Substitutions in a minibinder against a GNAT family N-acetyltransferase

The target is a GNAT family N-acetyltransferase from Enterobacterales.

Target sequence: SLPVFVCSEGNKICGFCVFKEDKESIEIIAINALISRKGIGLTLIDEVKRYAVAHGKMEIKLTTTNENLGAIVFYKKMGFNLYSVDVDAVTKARMIKPSIPLFSEEGVLIKDELHFSFAFNNKPNHIK

Starting binder: MLKNLKIEYVRLKSKEELKELLIAALRNGSKPAFGVSPVYADVPILGPDEEIDEELDEELDEVAEEIWKEQNKN

A model of the two together, with the target as the first chain:
Amino acid sequence: SLPVFVCSEGNKICGFCVFKEDKESIEIIAINALISRKGIGLTLIDEVKRYAVAHGKMEIKLTTTNENLGAIVFYKKMGFNLYSVDVDAVTKARMIKPSIPLFSEEGVLIKDELHFSFAFNNKPNHIK
Amino acid sequence: MLKNLKIEYVRLKSKEELKELLIAALRNGSKPAFGVSPVYADVPILGPDEEIDEELDEELDEVAEEIWKEQNKN
């Protein structure tokens, strides 16, 4: 089975967050949010944070790609910090799956995977 | 209003349920804000009653499959 937080307003799905739970961490696999309504993404991330605390997790991790500027800005606002870049990971994936777009709608070459984390401790996150 | 928002913890039983969730979210105007996989193409926002043609259906199936596989990795 696949654990998911689902956000709804009335009968309408406003977003969801798929995650994977390990012993000491949670990895966000996918998050989908209604962009026109402020706070949906924040609400989903806050719920993952609460779940992580309740289950004794030390960190939340996620991966996005270099062209996804909206996601990068969003995760940084939520307190996530970039800790690793897999240069050309998307380029390599495209060799196996050629249907992966080469460029975003904004014309940015899609090439790298960026790894972000949020750490739970009494100290502030790494330098903002 | 944020008071009308509900968050539910759900355990999906299949990739097909995930695909249905994704479609429902897209029909309401949500957008992907994740980087689970670069196979995730620029999926258009669907209208409430918009038919999903064969190409889009296959693309959504691939997205659901990739998310499912990523979660089930060791």
């Amino acid at each position: 089975s696949l654990p998911v937080f689902v956000c709804s307003e009335g009968n309408k799905i406003c977003g969801f967050c798929v995650f994977k739970e390990d012993k000491e961490s949670i990895e966000i696999i996918a998050i989908n949010a209604l962009i026109s309504r402020k706070g949906i993404g924040l609400t989903l991330i806050d719920e993952v944070k609460r779940y992580a605390v309740a289950h004794g997790k030390m960190e939340i991790k996620l991966t996005t790609t270099n062209e996804n500027l909206g996601a990068i800005v969003f995760y940084k606002k939520m307190g996530f910090n970039l800790y690793s870049v897999d240069v050309d990971a998307v380029t390599k994936a495209r060799m196996i799956k050629p249907s992966i777009p080469l460029f975003s709608e904004e014309g940015v070459l899609i090439k790298d995977e960026l790894h972000f984390s949020f750490a739970f401790n009494n100290k502030p996150n790494h330098i903002k | 209003m944020l008071k009308n928002l509900k968050i539910e913890y759900v355990r999906l039983k299949s990739k097909e349920e995930l695909k249905e969730l994704l479609i429902a979210a897209l029909r309401n105007g949500s957008k992907p804000a994740f980087g689970v996989s670069p196979v995730y193409a620029d999926v258009p926002i669907l209208g409430p009653d918009e038919e999903i043609d064969e190409e889009l259906d296959e693309e959504l199936d691939e997205v659901a499959e990739e998310i499912w596989k990523e979660q089930n990795k060791n």

All structures and outcomes here are computed, not measured, and each effect comes from comparing predicted interfaces.

1. Binder Leu5, a loop residue lying against target Glu9 and Ile40, changes to Ile. Predicted affinity is about the same, so the starting design remains the current lead. Ile5 keeps only the Glu9 contact, suggesting that the other adds little.

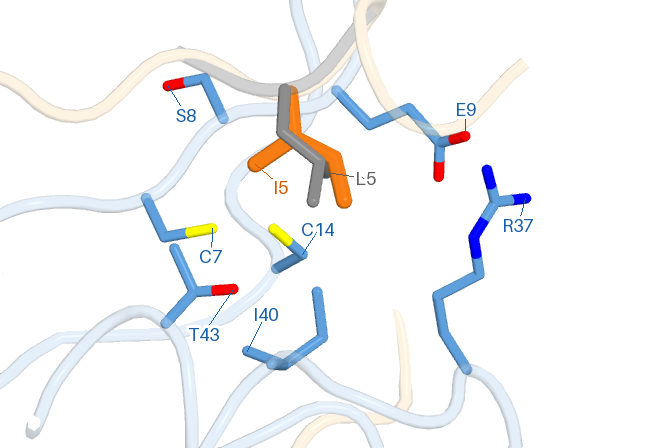
Leu5 to Ile near target Glu9 and Ile40, with the old side chain gray, the new one orange and target residues blue. These views use one predicted model apiece and draw its polar contacts as dashes; the discussion ignores those that don't recur across predictions.

2. This variant combines Asn28 to Phe, Lys31 to Val and Pro32 to Leu. Asn28, in the first helix, touches target Lys12 and hydrogen-bonds to the Ile13 backbone; in the following loop, Lys31 meets target Ala33 and Ile35, and Pro32 grazes target Ile31 and Asn32. The calculation shows no preference, and the lead stays. Phe28 trades the hydrogen bond for contact with target Glu9 and Cys14, Val31 leaves Ile35 and Leu32 rests on Asn32, so gains may offset losses.

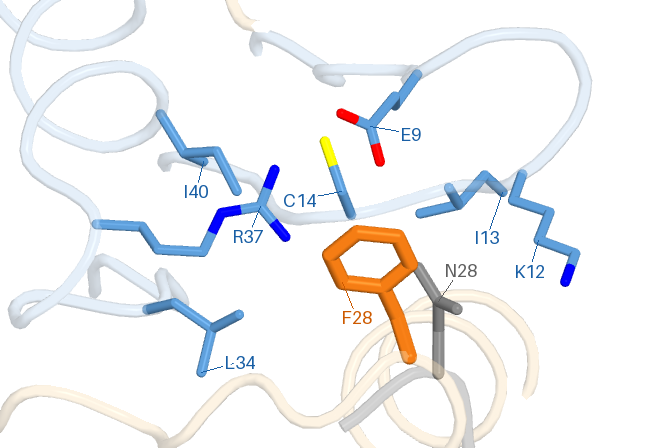
Asn28 to Phe beside target Glu9, Lys12, Ile13 and Cys14.

3. Three loop positions change: Phe34 to Met, Tyr40 to Lys and Lys73 to Tyr. Phe34 contacts target Ile31, Tyr40 skims target Asn32, and Lys73 makes a backbone hydrogen bond to target Lys20. The variant is predicted to bind more weakly. Met34 adds contacts with target Phe74 and Tyr75, but Tyr73 loses the bond and Lys40 approaches target Lys97. Repulsion between those lysines is one possible cause.

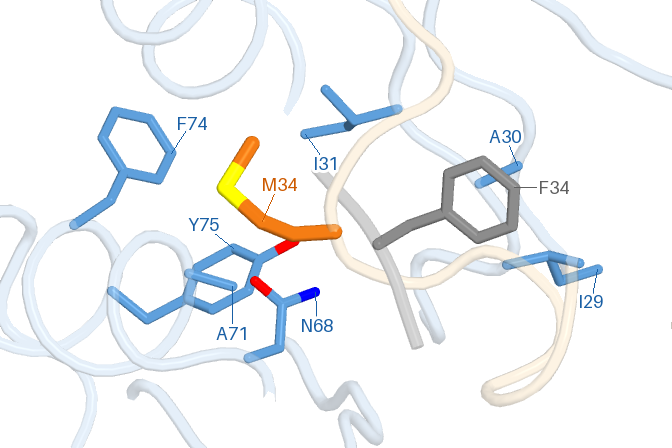
Phe34 to Met among target Ile31, Phe74 and Tyr75.

4. Tyr9 to Val shrinks a strand residue that covers target Pro3, Phe5 and Phe19. Predicted binding is essentially unchanged, and Tyr stays. Valine reaches only Phe5, which suggests that this strand relies more on its backbone pairing with the target than on the ring.

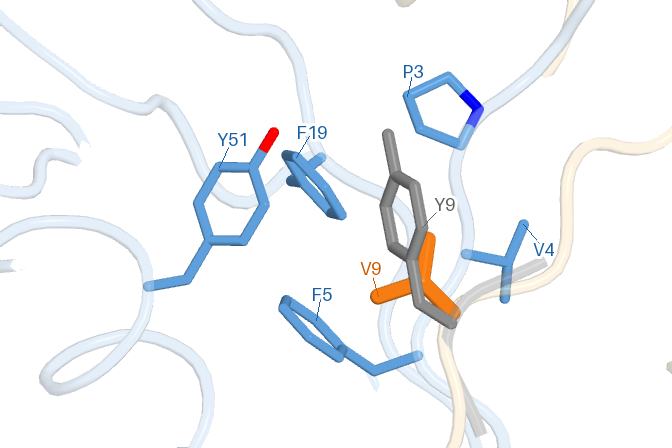
Tyr9 to Val facing target Pro3, Phe5 and Phe19.

5. Lys31 to Gln removes the charge from a loop residue that pairs with the backbone of target Ala33 and leans on Ile35. The calculation treats the two alike, so Lys is retained. Glutamine preserves both contacts, and the charge appears dispensable.

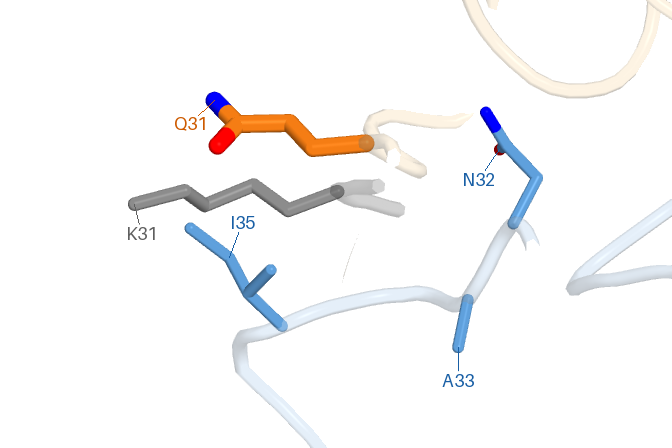
Lys31 to Gln next to target Ala33 and Ile35.

6. Leu22 to Trp enlarges a first-helix residue resting on target Phe16. Predicted affinity is lower. Tryptophan keeps that contact and adds target Asn32, so the contacts alone do not explain the drop; the large ring may fit awkwardly.

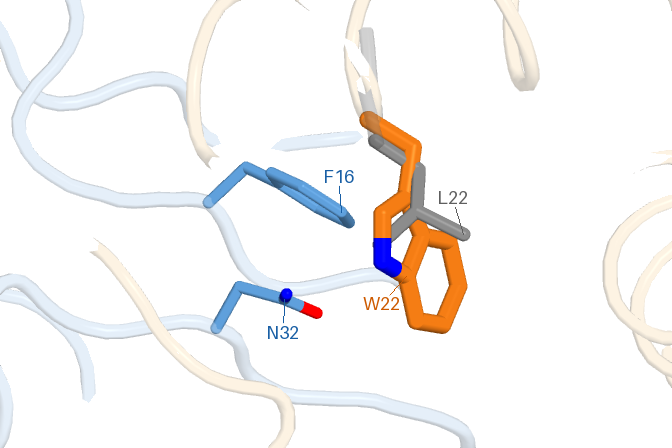
Leu22 to Trp by target Phe16 and Asn32.

7. Ser30 to Ala takes the hydroxyl off a loop residue that hydrogen-bonds to target Asn32 and touches target Ala33 and Leu34. This variant is predicted to bind more tightly and becomes the current lead. Alanine keeps the packing, adds target Cys14 and bonds to Asn32 through its backbone. A methyl group probably suits these largely nonpolar neighbors better than a hydroxyl, which is costly to remove from water.

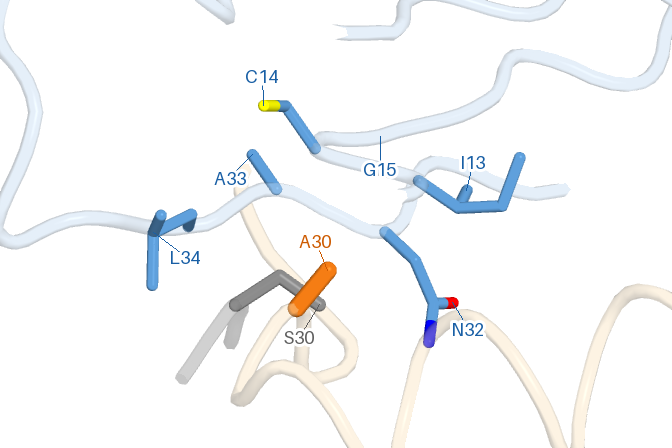
Ser30 to Ala among target Cys14, Asn32, Ala33 and Leu34.

8. Gln71 to Ala shortens a second-helix residue in contact with target Leu2 and Lys20. The calculation favors it, and it joins Ala30 in the current lead. Alanine still touches Leu2 and now meets target Ile29 in place of Lys20. A small, helix-favoring side chain plausibly settles better against these two hydrophobic residues.

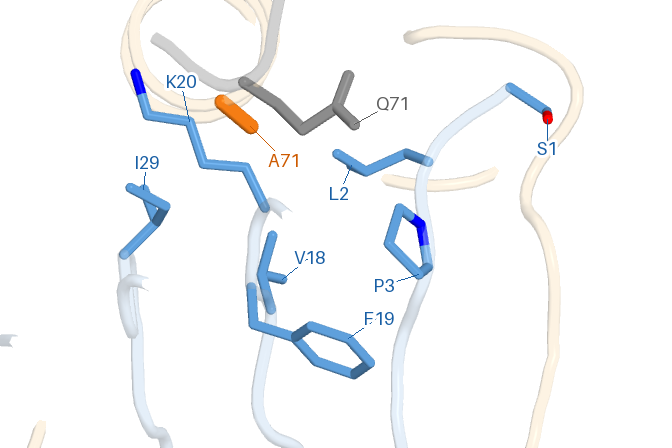
Gln71 to Ala near target Leu2, Lys20 and Ile29.

9. Binder Ala33 to Ile, Val36 to Ser and Ala71 to Met are made together. The first two, in the loop, pair with the backbone of target Ile31 and Thr63 respectively, while the third touches target Leu2 and Ile29. Predicted affinity falls. Ile33 and Met71 both reach more of the target, but Ser36 pairs with Ile29 instead, and binder Phe34 loses target Phe74 and its bond to Tyr75. A shifted loop may outweigh the added packing, though no single substitution can be blamed.

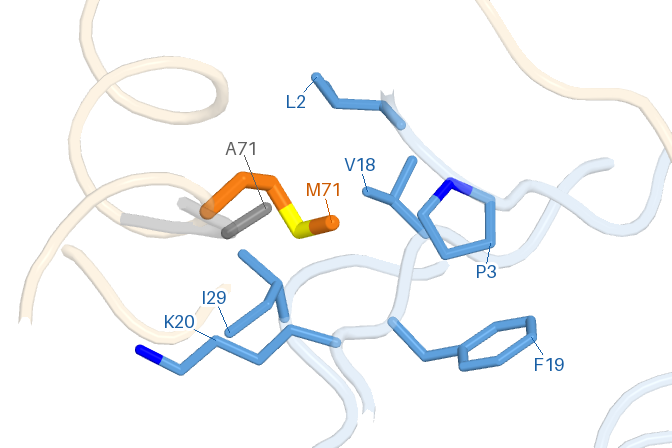
Ala71 to Met with target Leu2, Val18, Phe19, Lys20 and Ile29.

10. Tyr9 to Phe removes the hydroxyl from a ring that, in the current lead, lies on target Pro3, Phe5, Phe19 and Tyr51. There is no appreciable change in predicted affinity, and the lead holds. Phenylalanine has the same partners, so the hydroxyl seems unnecessary.

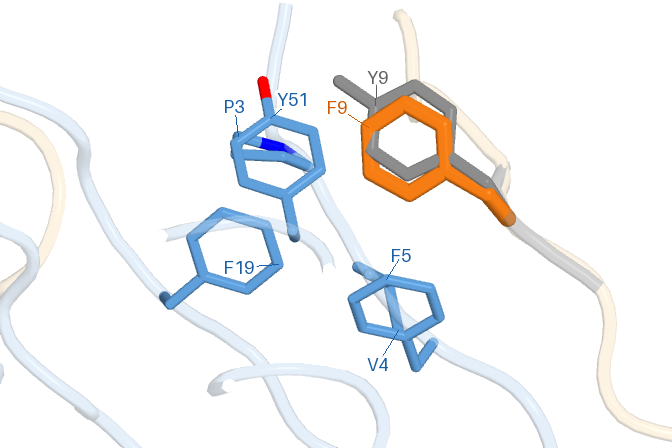
Tyr9 to Phe against target Pro3, Phe5, Phe19 and Tyr51.

11. Leu5 to Ile is applied to the current lead, where the leucine contacts target Cys7, Glu9 and Ile40. It is neither favored nor disfavored by the calculation and is not kept. Ile5 touches target Glu9 and Arg37, again suggesting that the exact packing here matters little.

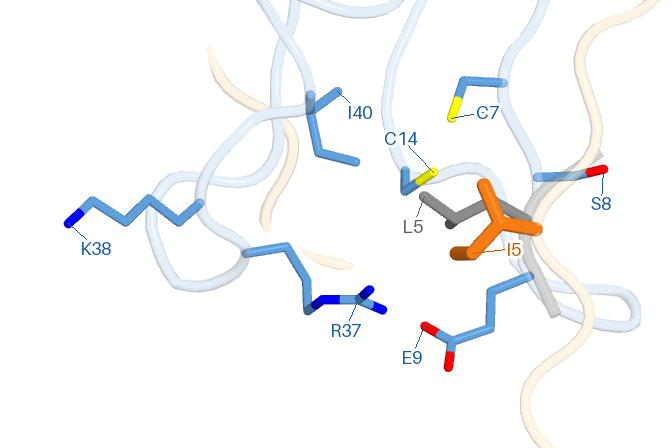
Leu5 to Ile near target Cys7, Glu9, Arg37 and Ile40.

12. Val39 to Ile extends a loop residue that only brushes target Lys97. Predicted affinity holds level, leaving the lead as it is. Isoleucine makes fuller contact with the lysine, but packing against such a flexible side chain probably yields little.

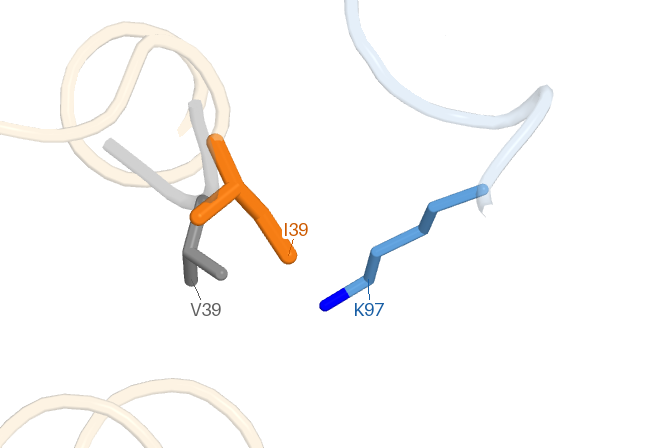
Val39 to Ile beside target Lys97.

13. Asn28 to Leu replaces the first-helix amide that lies against target Lys12 and Ile13 and bonds to the Ile13 backbone. The variant is predicted to bind far more weakly. Leucine keeps the packing but cannot make the bond; binder Ala25 also loses Ile13, and binder Ala30 loses target Cys14 and Leu34. The amide probably helps seat this region. Phe28 also lacks the bond in variant 2, where its wider contacts or the accompanying substitutions may compensate.

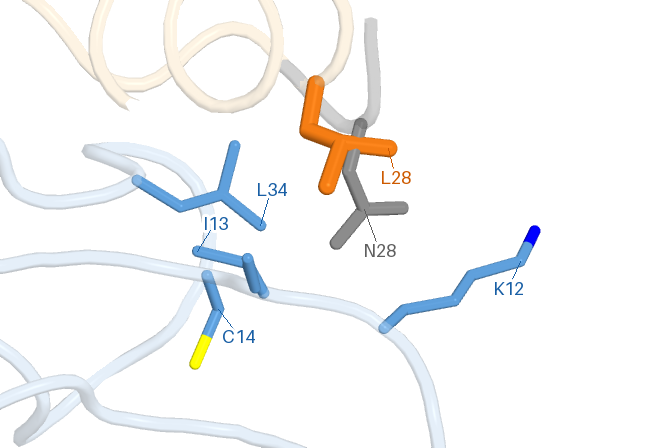
Asn28 to Leu alongside target Lys12, Ile13 and Cys14.

14. Binder Ala30 to Ile puts a branched side chain at the loop position that touches target Cys14, Ala33 and Leu34 and bonds to Asn32. Predicted affinity is much lower. Isoleucine gains target Ile13, but the backbone bond disappears, binder Ala25 and Asn28 lose their packing on Ile13, and binder Leu21 leaves target Val6. The extra bulk likely wedges the first helix away.

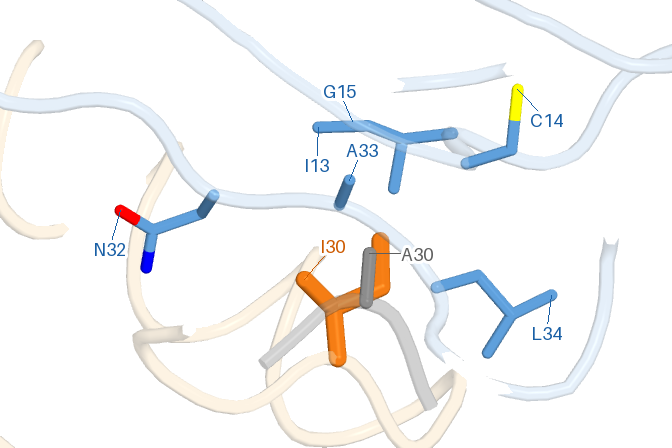
Ala30 to Ile among target Ile13, Cys14, Asn32 and Leu34.

15. Ile7 to Leu and Arg11 to Leu in the strand accompany Glu70 to Tyr in the second helix. Ile7 contacts target Phe5, Cys7, Thr43 and Glu47, Arg11 bonds to target Ser1, and Glu70 sits on target Ile29 near the like-charged Glu27. The calculation rates the variant about equal to the lead, which stays. Tyr70 hydrogen-bonds to Glu27 and Leu11 lies along the target's N-terminus, while Leu7 loses Phe5 and binder Ile67 loses target Val18 and Ala30. These effects may cancel.

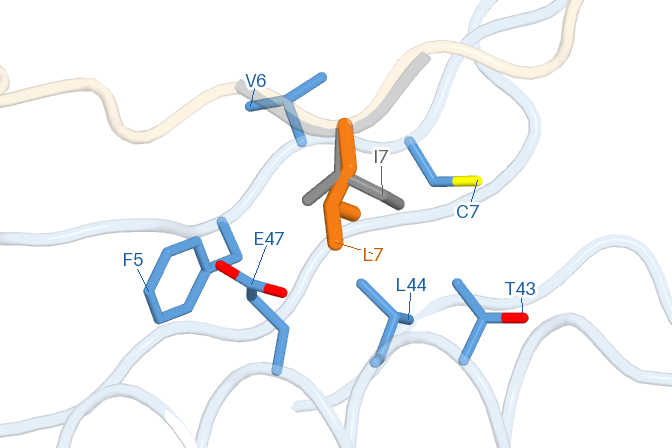
Ile7 to Leu facing target Phe5, Cys7, Thr43 and Glu47.

16. Glu8 to Asp in the strand is combined with Pro32 to Ala and Phe34 to Ala in the loop. Glu8 pairs with the backbone of target Val6, Pro32 touches target Asn32, and Phe34 nestles against target Ala71, Phe74 and Tyr75. The set is disfavored by the calculation. Asp8 keeps the pairing, but Ala32 makes only glancing contact, and Ala34 retains just Tyr75 of the ring's partners. Lost loop packing is a likely cause, although the substitutions are not separated.

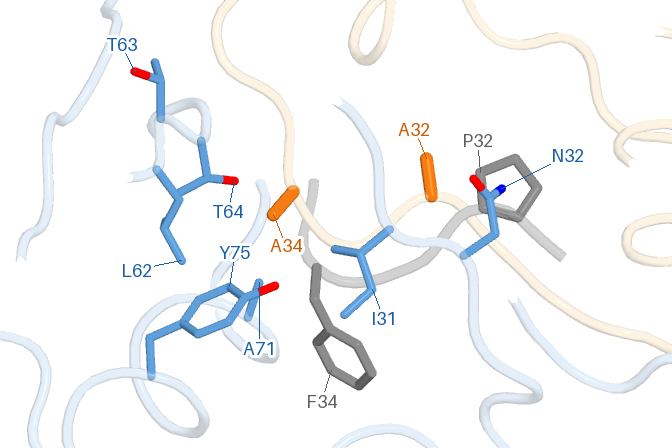
Phe34 to Ala and Pro32 to Ala near target Ile31, Asn32, Ala71 and Tyr75.

17. This variant carries Tyr9 to Phe, Leu22 to Val and Val39 to Gly. Tyr9 covers target Pro3, Phe5, Phe19 and Tyr51, Leu22 rests on target Phe16, and Val39 hardly reaches target Lys97. Predicted affinity is higher, and all three enter the current lead. Phe9 and Val22 keep those partners, and Gly39 forms a backbone hydrogen bond to Lys97. Since Phe9 alone is neutral in variant 10, the gain may come from glycine's backbone freedom, the smaller valine or the combination.

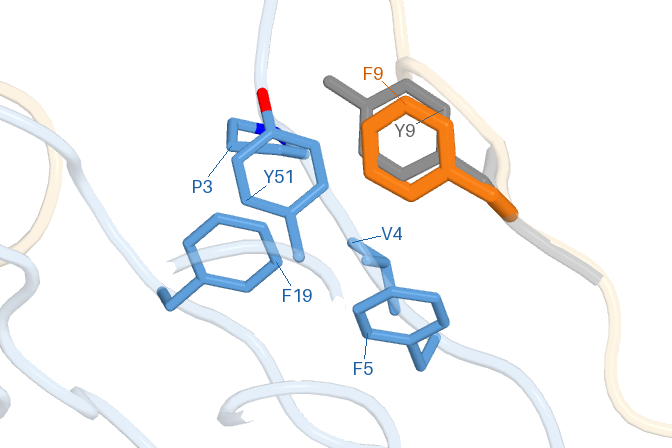
Tyr9 to Phe with target Pro3, Phe5, Phe19 and Tyr51.

The best design overall is variant 17, which is predicted to bind far more tightly than the start and has a confidently modelled interface. It carries Tyr9 to Phe, Leu22 to Val, Ser30 to Ala, Val39 to Gly and Gln71 to Ala.

Final binder: MLKNLKIEFVRLKSKEELKELVIAALRNGAKPAFGVSPGYADVPILGPDEEIDEELDEELDEVAEEIWKEANKN

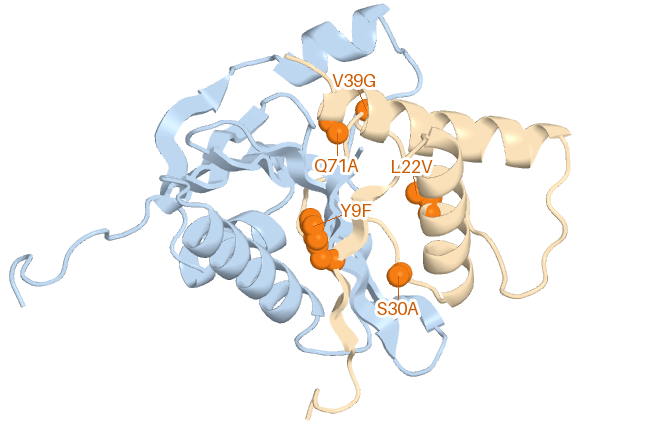
The final complex, with the target pale blue, the binder pale orange and side chains that differ from the start as orange spheres.

The predictions favor a binder that pairs its backbone with the target in two places: binder residues 6 to 12 along target Leu2 to Ser8, and binder residues 31 to 36 along target Ile31 to Ala33. Hydrophobic side chains support this pairing. Binder Leu21, Val22 and Ala25 cover the patch formed by target Val6, Ile13 and Phe16, binder Phe34 meets target Phe74 and Tyr75, and binder Tyr40 lies against target Val90, Ala93 and Ile100.

The clearest preferences are for alanine at binder positions 30 and 71, and for a hydrogen-bonding asparagine over leucine at 28. A modest aliphatic residue suits 22, and Gly39 is favored in combination with Phe9 and Val22. Positions 5, 9 and 31 tolerate the replacements tried.

The calculation disfavors bulk at 22 and 30. Less certainly, because the evidence comes from combined substitutions, it also disfavors removing the Phe34 ring, putting serine at 36 or placing a positive charge near target Lys97, which forms salt bridges with binder Glu62 and Glu66. At these sites, a side chain that touches more of the target does not necessarily raise predicted affinity.